The starting design is a 65-residue, two-helix minibinder that lies against a largely helical surface of the nucleoid-associated protein Noca_0318 from Nocardioides sp.

Target sequence: MSQNPFEALGGGGFDMNALLQQAQQMQEQLQSAQERLTETVVDGTVAGGAVTVKVNGVGELVGVEIRAGGFDGSDPDDLSDLGDMIIAAYRDAKAQADALAGEALGPLAGGAEGLPGMPGQLGF

Starting binder: DVMRDFLASRTARYLAIAAESEPGSEEAIAALILAMVFLKNLVYVLRERRRRRRRLRRRLRRRRR

Predicted complex (target, then binder):
């Protein structure tokens, strides 16, 4: 007599309860990562801090700080320079934000507990 | 948008696995369940970003009247 009546439930090792538990854990981890990234702010700077752009971990622009006295608001060349510096500072902040997101998602991307029989690598 | 790109890529990946699997197979069901997890989170991220943009625009309009 078979002592394992639950083998028929898996159809060759598939376990629906384990899958649903894994899906719930993944949902919680994704939600937690998204919340942490939204609340984390990084600074991108140029010109020794004359312009600072603030971006959060999901790539949202949340602030721009411009040092007083460094730009003449009536001078179109200074305003053009300021615009260029804001773009450069944004690129710096965005690179940091992308690195944070990559770190937060790394366990999720490489740590998928494998489902036997899934095509390809078990890393999701 | 690393989070958004991750969620969209994983949604598409698991939908493709489901489409390539036998209908009703355990592989197809598992792929669909995982795709739904990633899709739900993608929708949440997009809704939160839209909501935050609308709040900021309303605040700026009130201050600059």

All structures and effects described here are computed from models of the interface, not measured.

On the binder's first helix, Val2, Met3 and Phe6 cover a patch including target Ala101, Leu105 and Ala109. The second helix runs from target Phe14 and Leu19, past Gln27, Leu30 and Gln34, to a salt bridge between binder Arg52 and target Glu60. Each mutant is compared with its parent, the best design so far.

The first mutant, N41S, is predicted to be neutral. Serine still touches target Leu30 but loses asparagine's hydrogen bond to Gln27. That bond may be dispensable, or offset by new ones from binder Arg10 and Arg13. The parent stays.

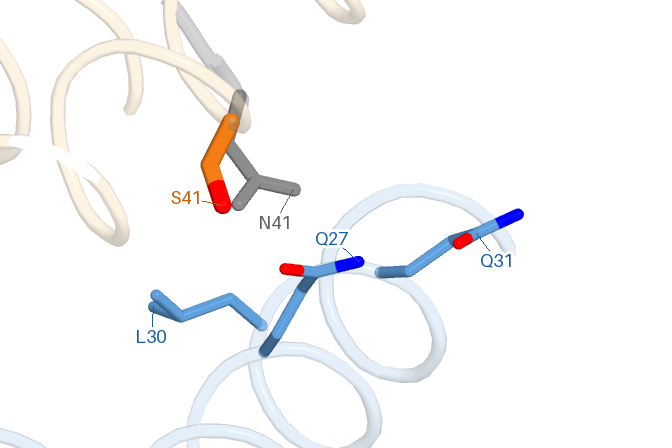
N41S is shown with target Gln27, Leu30 and Gln31, with the old side chain gray, the new one orange and target residues blue. The close-ups each come from a single predicted structure, whose polar contacts are dashed; the discussion ignores those that don't recur across predictions.

V2I, on the first helix, has no clear predicted effect. Isoleucine meets the same target residues as valine, Asp98 and Ala101, so its extra carbon apparently adds little.

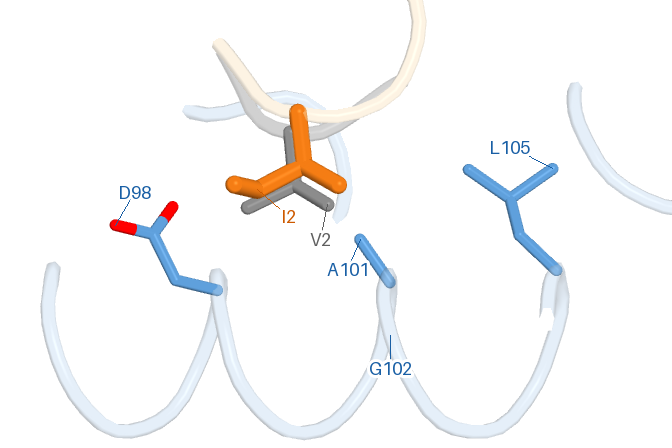
V2I is shown with target Asp98 and Ala101.

Together, V2R and L34I are predicted to be neutral. Binder Arg2 adds a salt bridge to target Asp98, and Ile34 reaches target Pro5. However, the binder shifts and loses contacts elsewhere, which may cancel these gains.

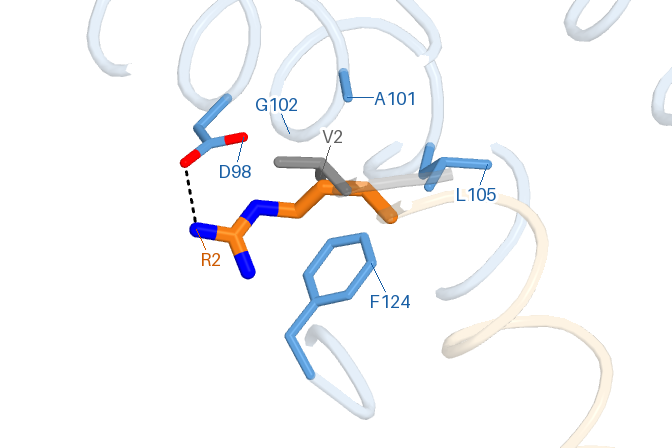
V2R is shown with target Asp98, Ala101 and Phe124.

V2Y leaves the prediction essentially unchanged. The ring keeps target Ala101 and trades Asp98 for Gly102 and Leu105. Binder position 2 seems to tolerate quite different side chains, and valine remains.

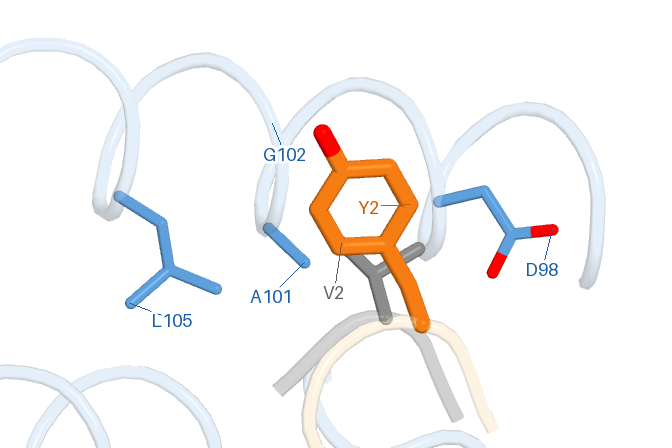
V2Y is shown with target Ala101, Gly102 and Leu105.

N41R is predicted to be deleterious. Asparagine fits against target Gln27 and Leu30, whereas the mutant cannot be placed reliably. A long, charged side chain may suit this central site poorly.

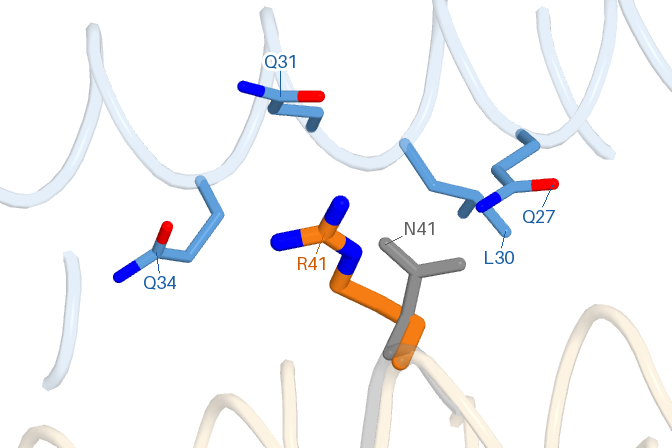
N41R is shown with target Gln27, Leu30, Gln31 and Gln34.

For R10E with N41R, the predicted effect is negative. Binder Arg10 originally touches target Phe124, but the mutant's placement is uncertain. Since N41R is unfavorable alone, the charge reversal cannot be singled out.

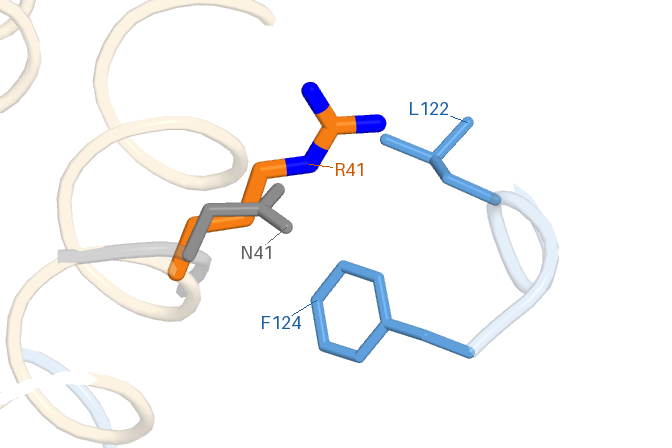
N41R is shown with target Leu122 and Phe124, with the old binder superimposed on the new pose.

The pair E26A and E27L is predicted to be strongly deleterious. In the parent, Glu26 touches target Phe14 and Glu27 has no consistent partner. The mutant yields no dependable arrangement, so contacts cannot explain the large loss.

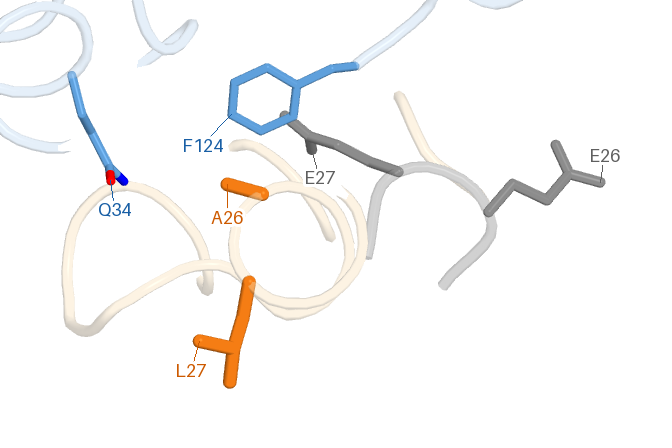
E26A and E27L are shown with target Gln34 and Phe124, with the old binder overlaid on the new pose.

Combining D1S with N41R has a slightly negative predicted effect. Binder Ser1 hydrogen-bonds to the backbone of target Val58, a residue that aspartate only grazes. Binder Arg41 touches target Leu30 and Gln31 but lacks the bond to Gln27. The starting design remains the parent.

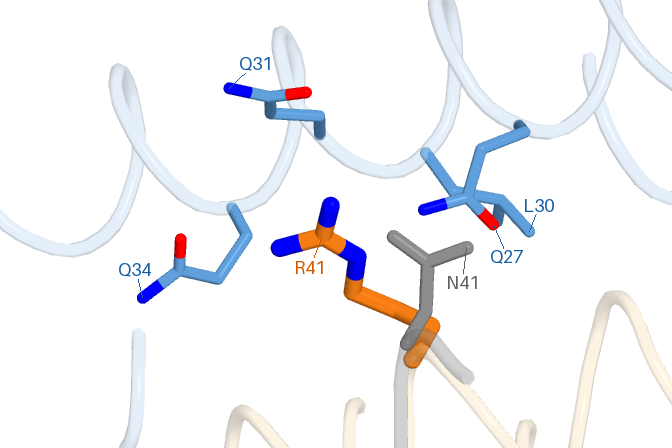
N41R is shown with target Gln27, Leu30 and Gln31.

Y44N is predicted to be beneficial. Tyrosine rests against target Gln34, which the smaller asparagine scarcely reaches, while binder Arg49 gains a salt bridge to target Glu60. Removing the ring may let the second helix settle more favorably. This mutant becomes the parent.

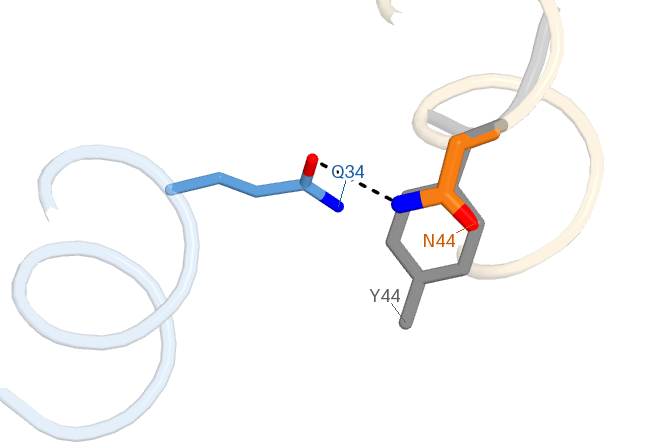
Y44N is shown with target Gln34.

The predicted effect of R52L is negative. Leucine still contacts target Glu60 but cannot form arginine's salt bridge, and several nonpolar side chains elsewhere lose contacts. The charge pair probably helps anchor this end of the interface, and arginine is retained.

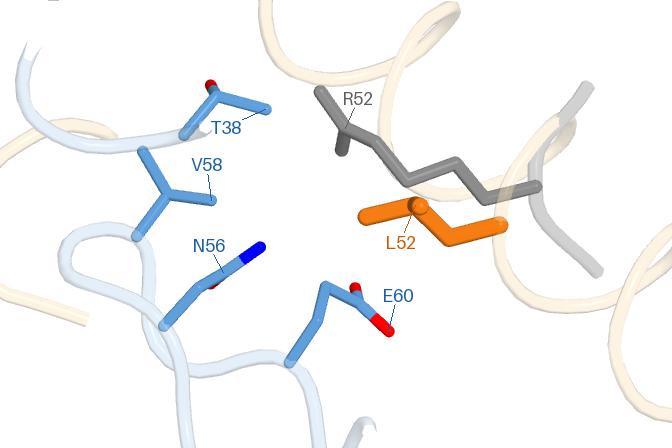
R52L is shown with target Thr38, Val58 and Glu60.

E26P together with N41Q is predicted to be beneficial. Binder Pro26 keeps target Phe14 and adds Leu9 and Gly10; it lies near the start of its helix, where proline is generally tolerated. Binder Gln41, one methylene longer than asparagine, hydrogen-bonds to target Gln31 and Gln34 as well as Gln27. The salt bridge from binder Arg49 disappears. Either change could account for the improvement, and both are carried forward.

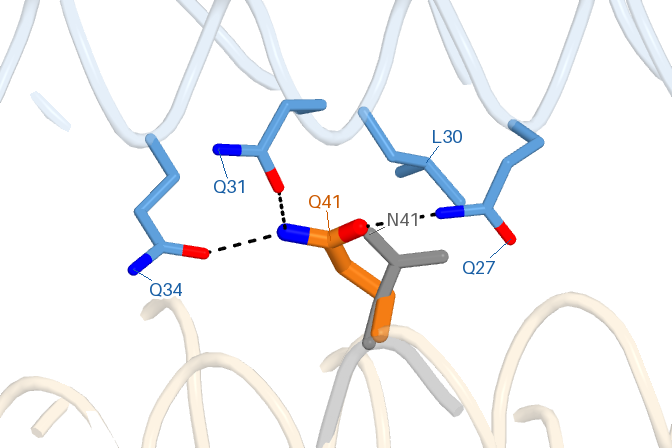
N41Q is shown with target Gln27, Leu30, Gln31 and Gln34.

E27A is predicted to be neutral and is not kept. In this parent, Glu27 touches target Phe6 and Glu7, whereas alanine makes only glancing contacts. A new salt bridge between binder Asp1 and target Lys94 may compensate.

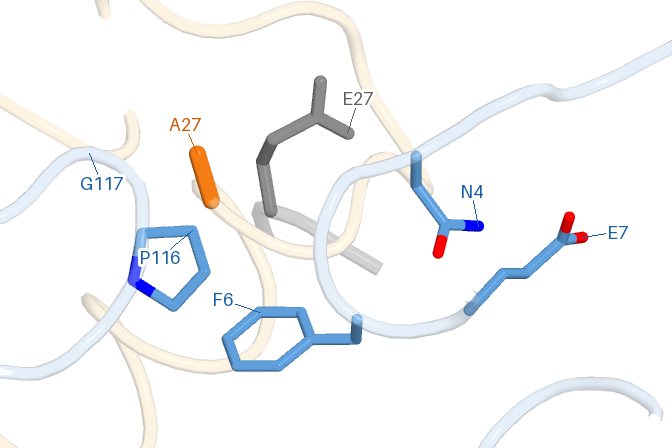
E27A is shown with target Phe6 and Glu7.

A30H has a large negative predicted effect. Alanine sits against target Phe6 and Leu19, but histidine leaves no trustworthy model of the complex. Its rigid, polar ring may be a poor match for this hydrophobic patch.

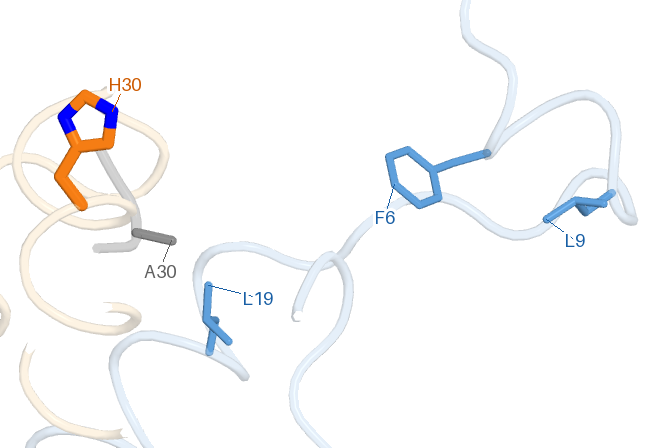
A30H is shown with target Phe6, Leu9 and Leu19.

A30I with I33V is predicted to be slightly beneficial. Binder Ile30 keeps alanine's partners and adds target Leu9, Leu115 and Met118. One turn along, binder Val33 retains target Leu19 but gives up Met16 and Leu20. The contrast with histidine suggests that position 30 accepts aliphatic bulk, although the smaller neighbor may help make room. Both changes enter the parent.

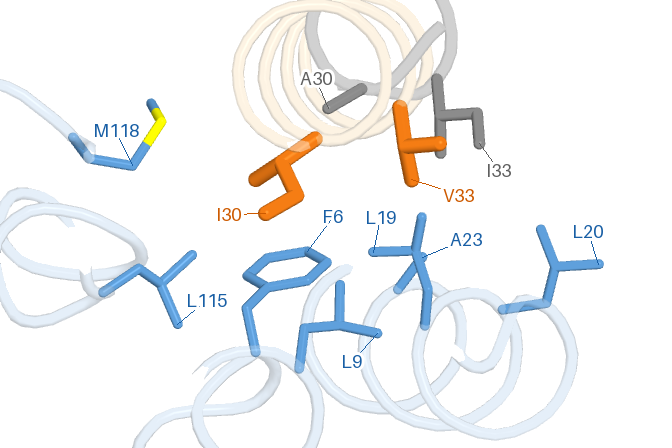
A30I and I33V are shown with target Phe6, Leu9, Leu19 and Leu20.

For V45H, the predicted effect is positive. Histidine preserves valine's contact with target Gln34 and extends to Val58, perhaps helping by spanning helix and loop. Nearby, binder Asn44 gains a hydrogen bond to target Gln31, while binder Gln41 loses its bond to target Gln27. This mutant becomes the parent.

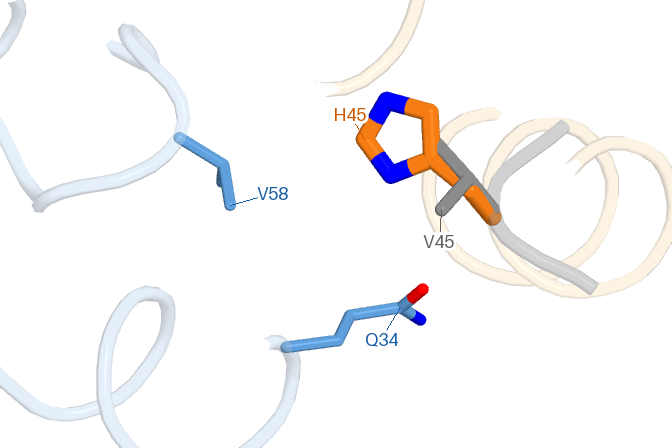
V45H is shown with target Gln34 and Val58.

The reversion H45V, combined with L46R, is predicted to be slightly deleterious. Valine loses target Val58, and neither side chain at binder position 46 engages the target consistently. This agrees with a role for histidine's reach, though L46R may also contribute.

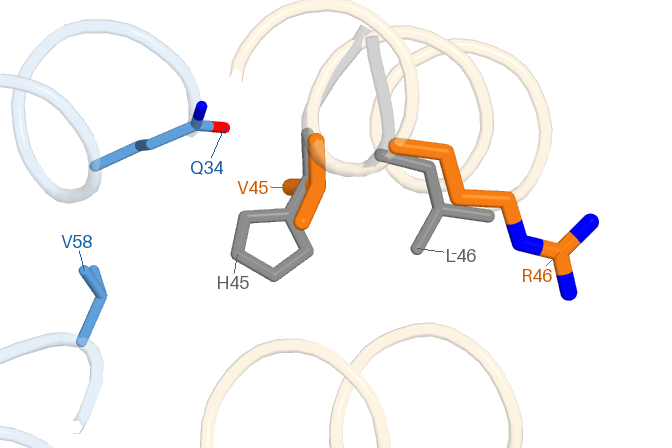
H45V and L46R are shown with target Gln34 and Val58.

E48Q is neutral in the prediction. Both glutamate and glutamine merely brush target Gln34, so the charge here seems unimportant.

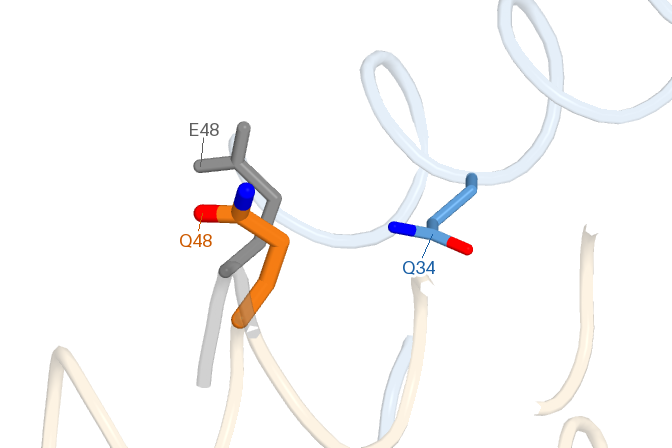
E48Q is shown with target Gln34.

R63P is predicted to be neutral as well. Proline can disrupt a helix, but this position lies near the binder's C terminus, where neither residue makes a lasting target contact.

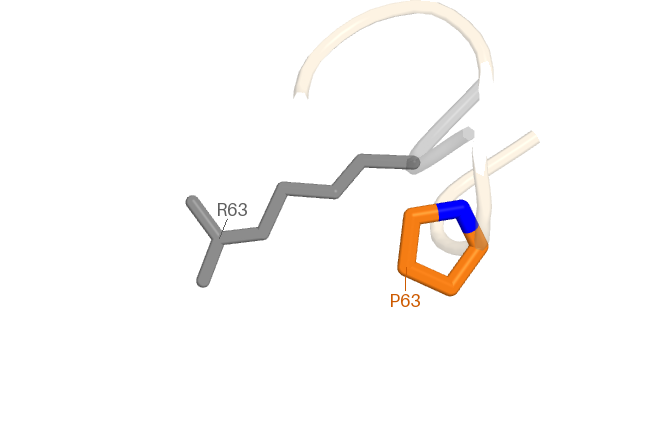
R63P is shown with no target residue near enough to draw.

The best design is the parent established by V45H, which carries E26P, A30I, I33V, N41Q, Y44N and V45H. It is predicted to be far better than the start, with a confidently modelled interface.

Final binder: DVMRDFLASRTARYLAIAAESEPGSPEAIIALVLAMVFLKQLVNHLRERRRRRRRLRRRLRRRRR

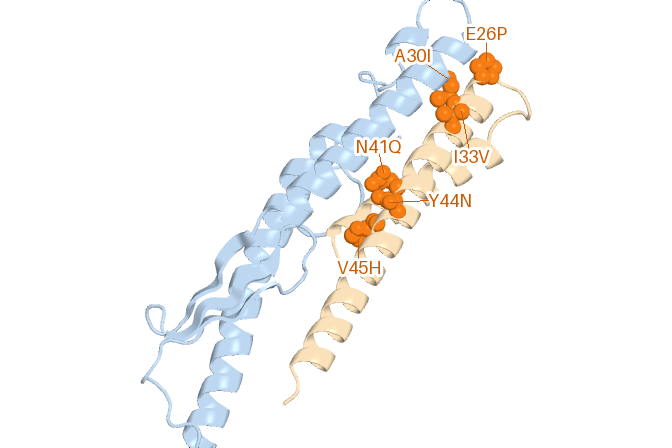
The final complex is shown with the target pale blue, the binder pale orange and side chains that differ from the start as orange spheres.

Against this target, the predictions favor a second helix whose chemistry changes along its length. It begins with nonpolar side chains: binder Pro26, Ile29, Ile30 and Val33 cover target Leu9, Phe14 and Leu19, and binder Val37 and Phe38 meet target Met26 and Leu30. Facing target Gln31 and Gln34, the predictions favor neutral hydrogen-bonding amides, binder Gln41 and Asn44. Beyond these, binder His45 reaches target Val58, and positively charged Arg52 pairs with target Glu60. The first helix adds hydrophobic contact, with Met3 and Phe6 against target Leu105, and Tyr14 and Ile17 against target Phe124.

Binder positions 2, 48 and 63 tolerate the changes tried, without predicted gain. The predictions disfavor histidine at 30, arginine at 41, bulky tyrosine at 44, uncharged leucine at 52, and the combination of alanine at 26 with leucine at 27.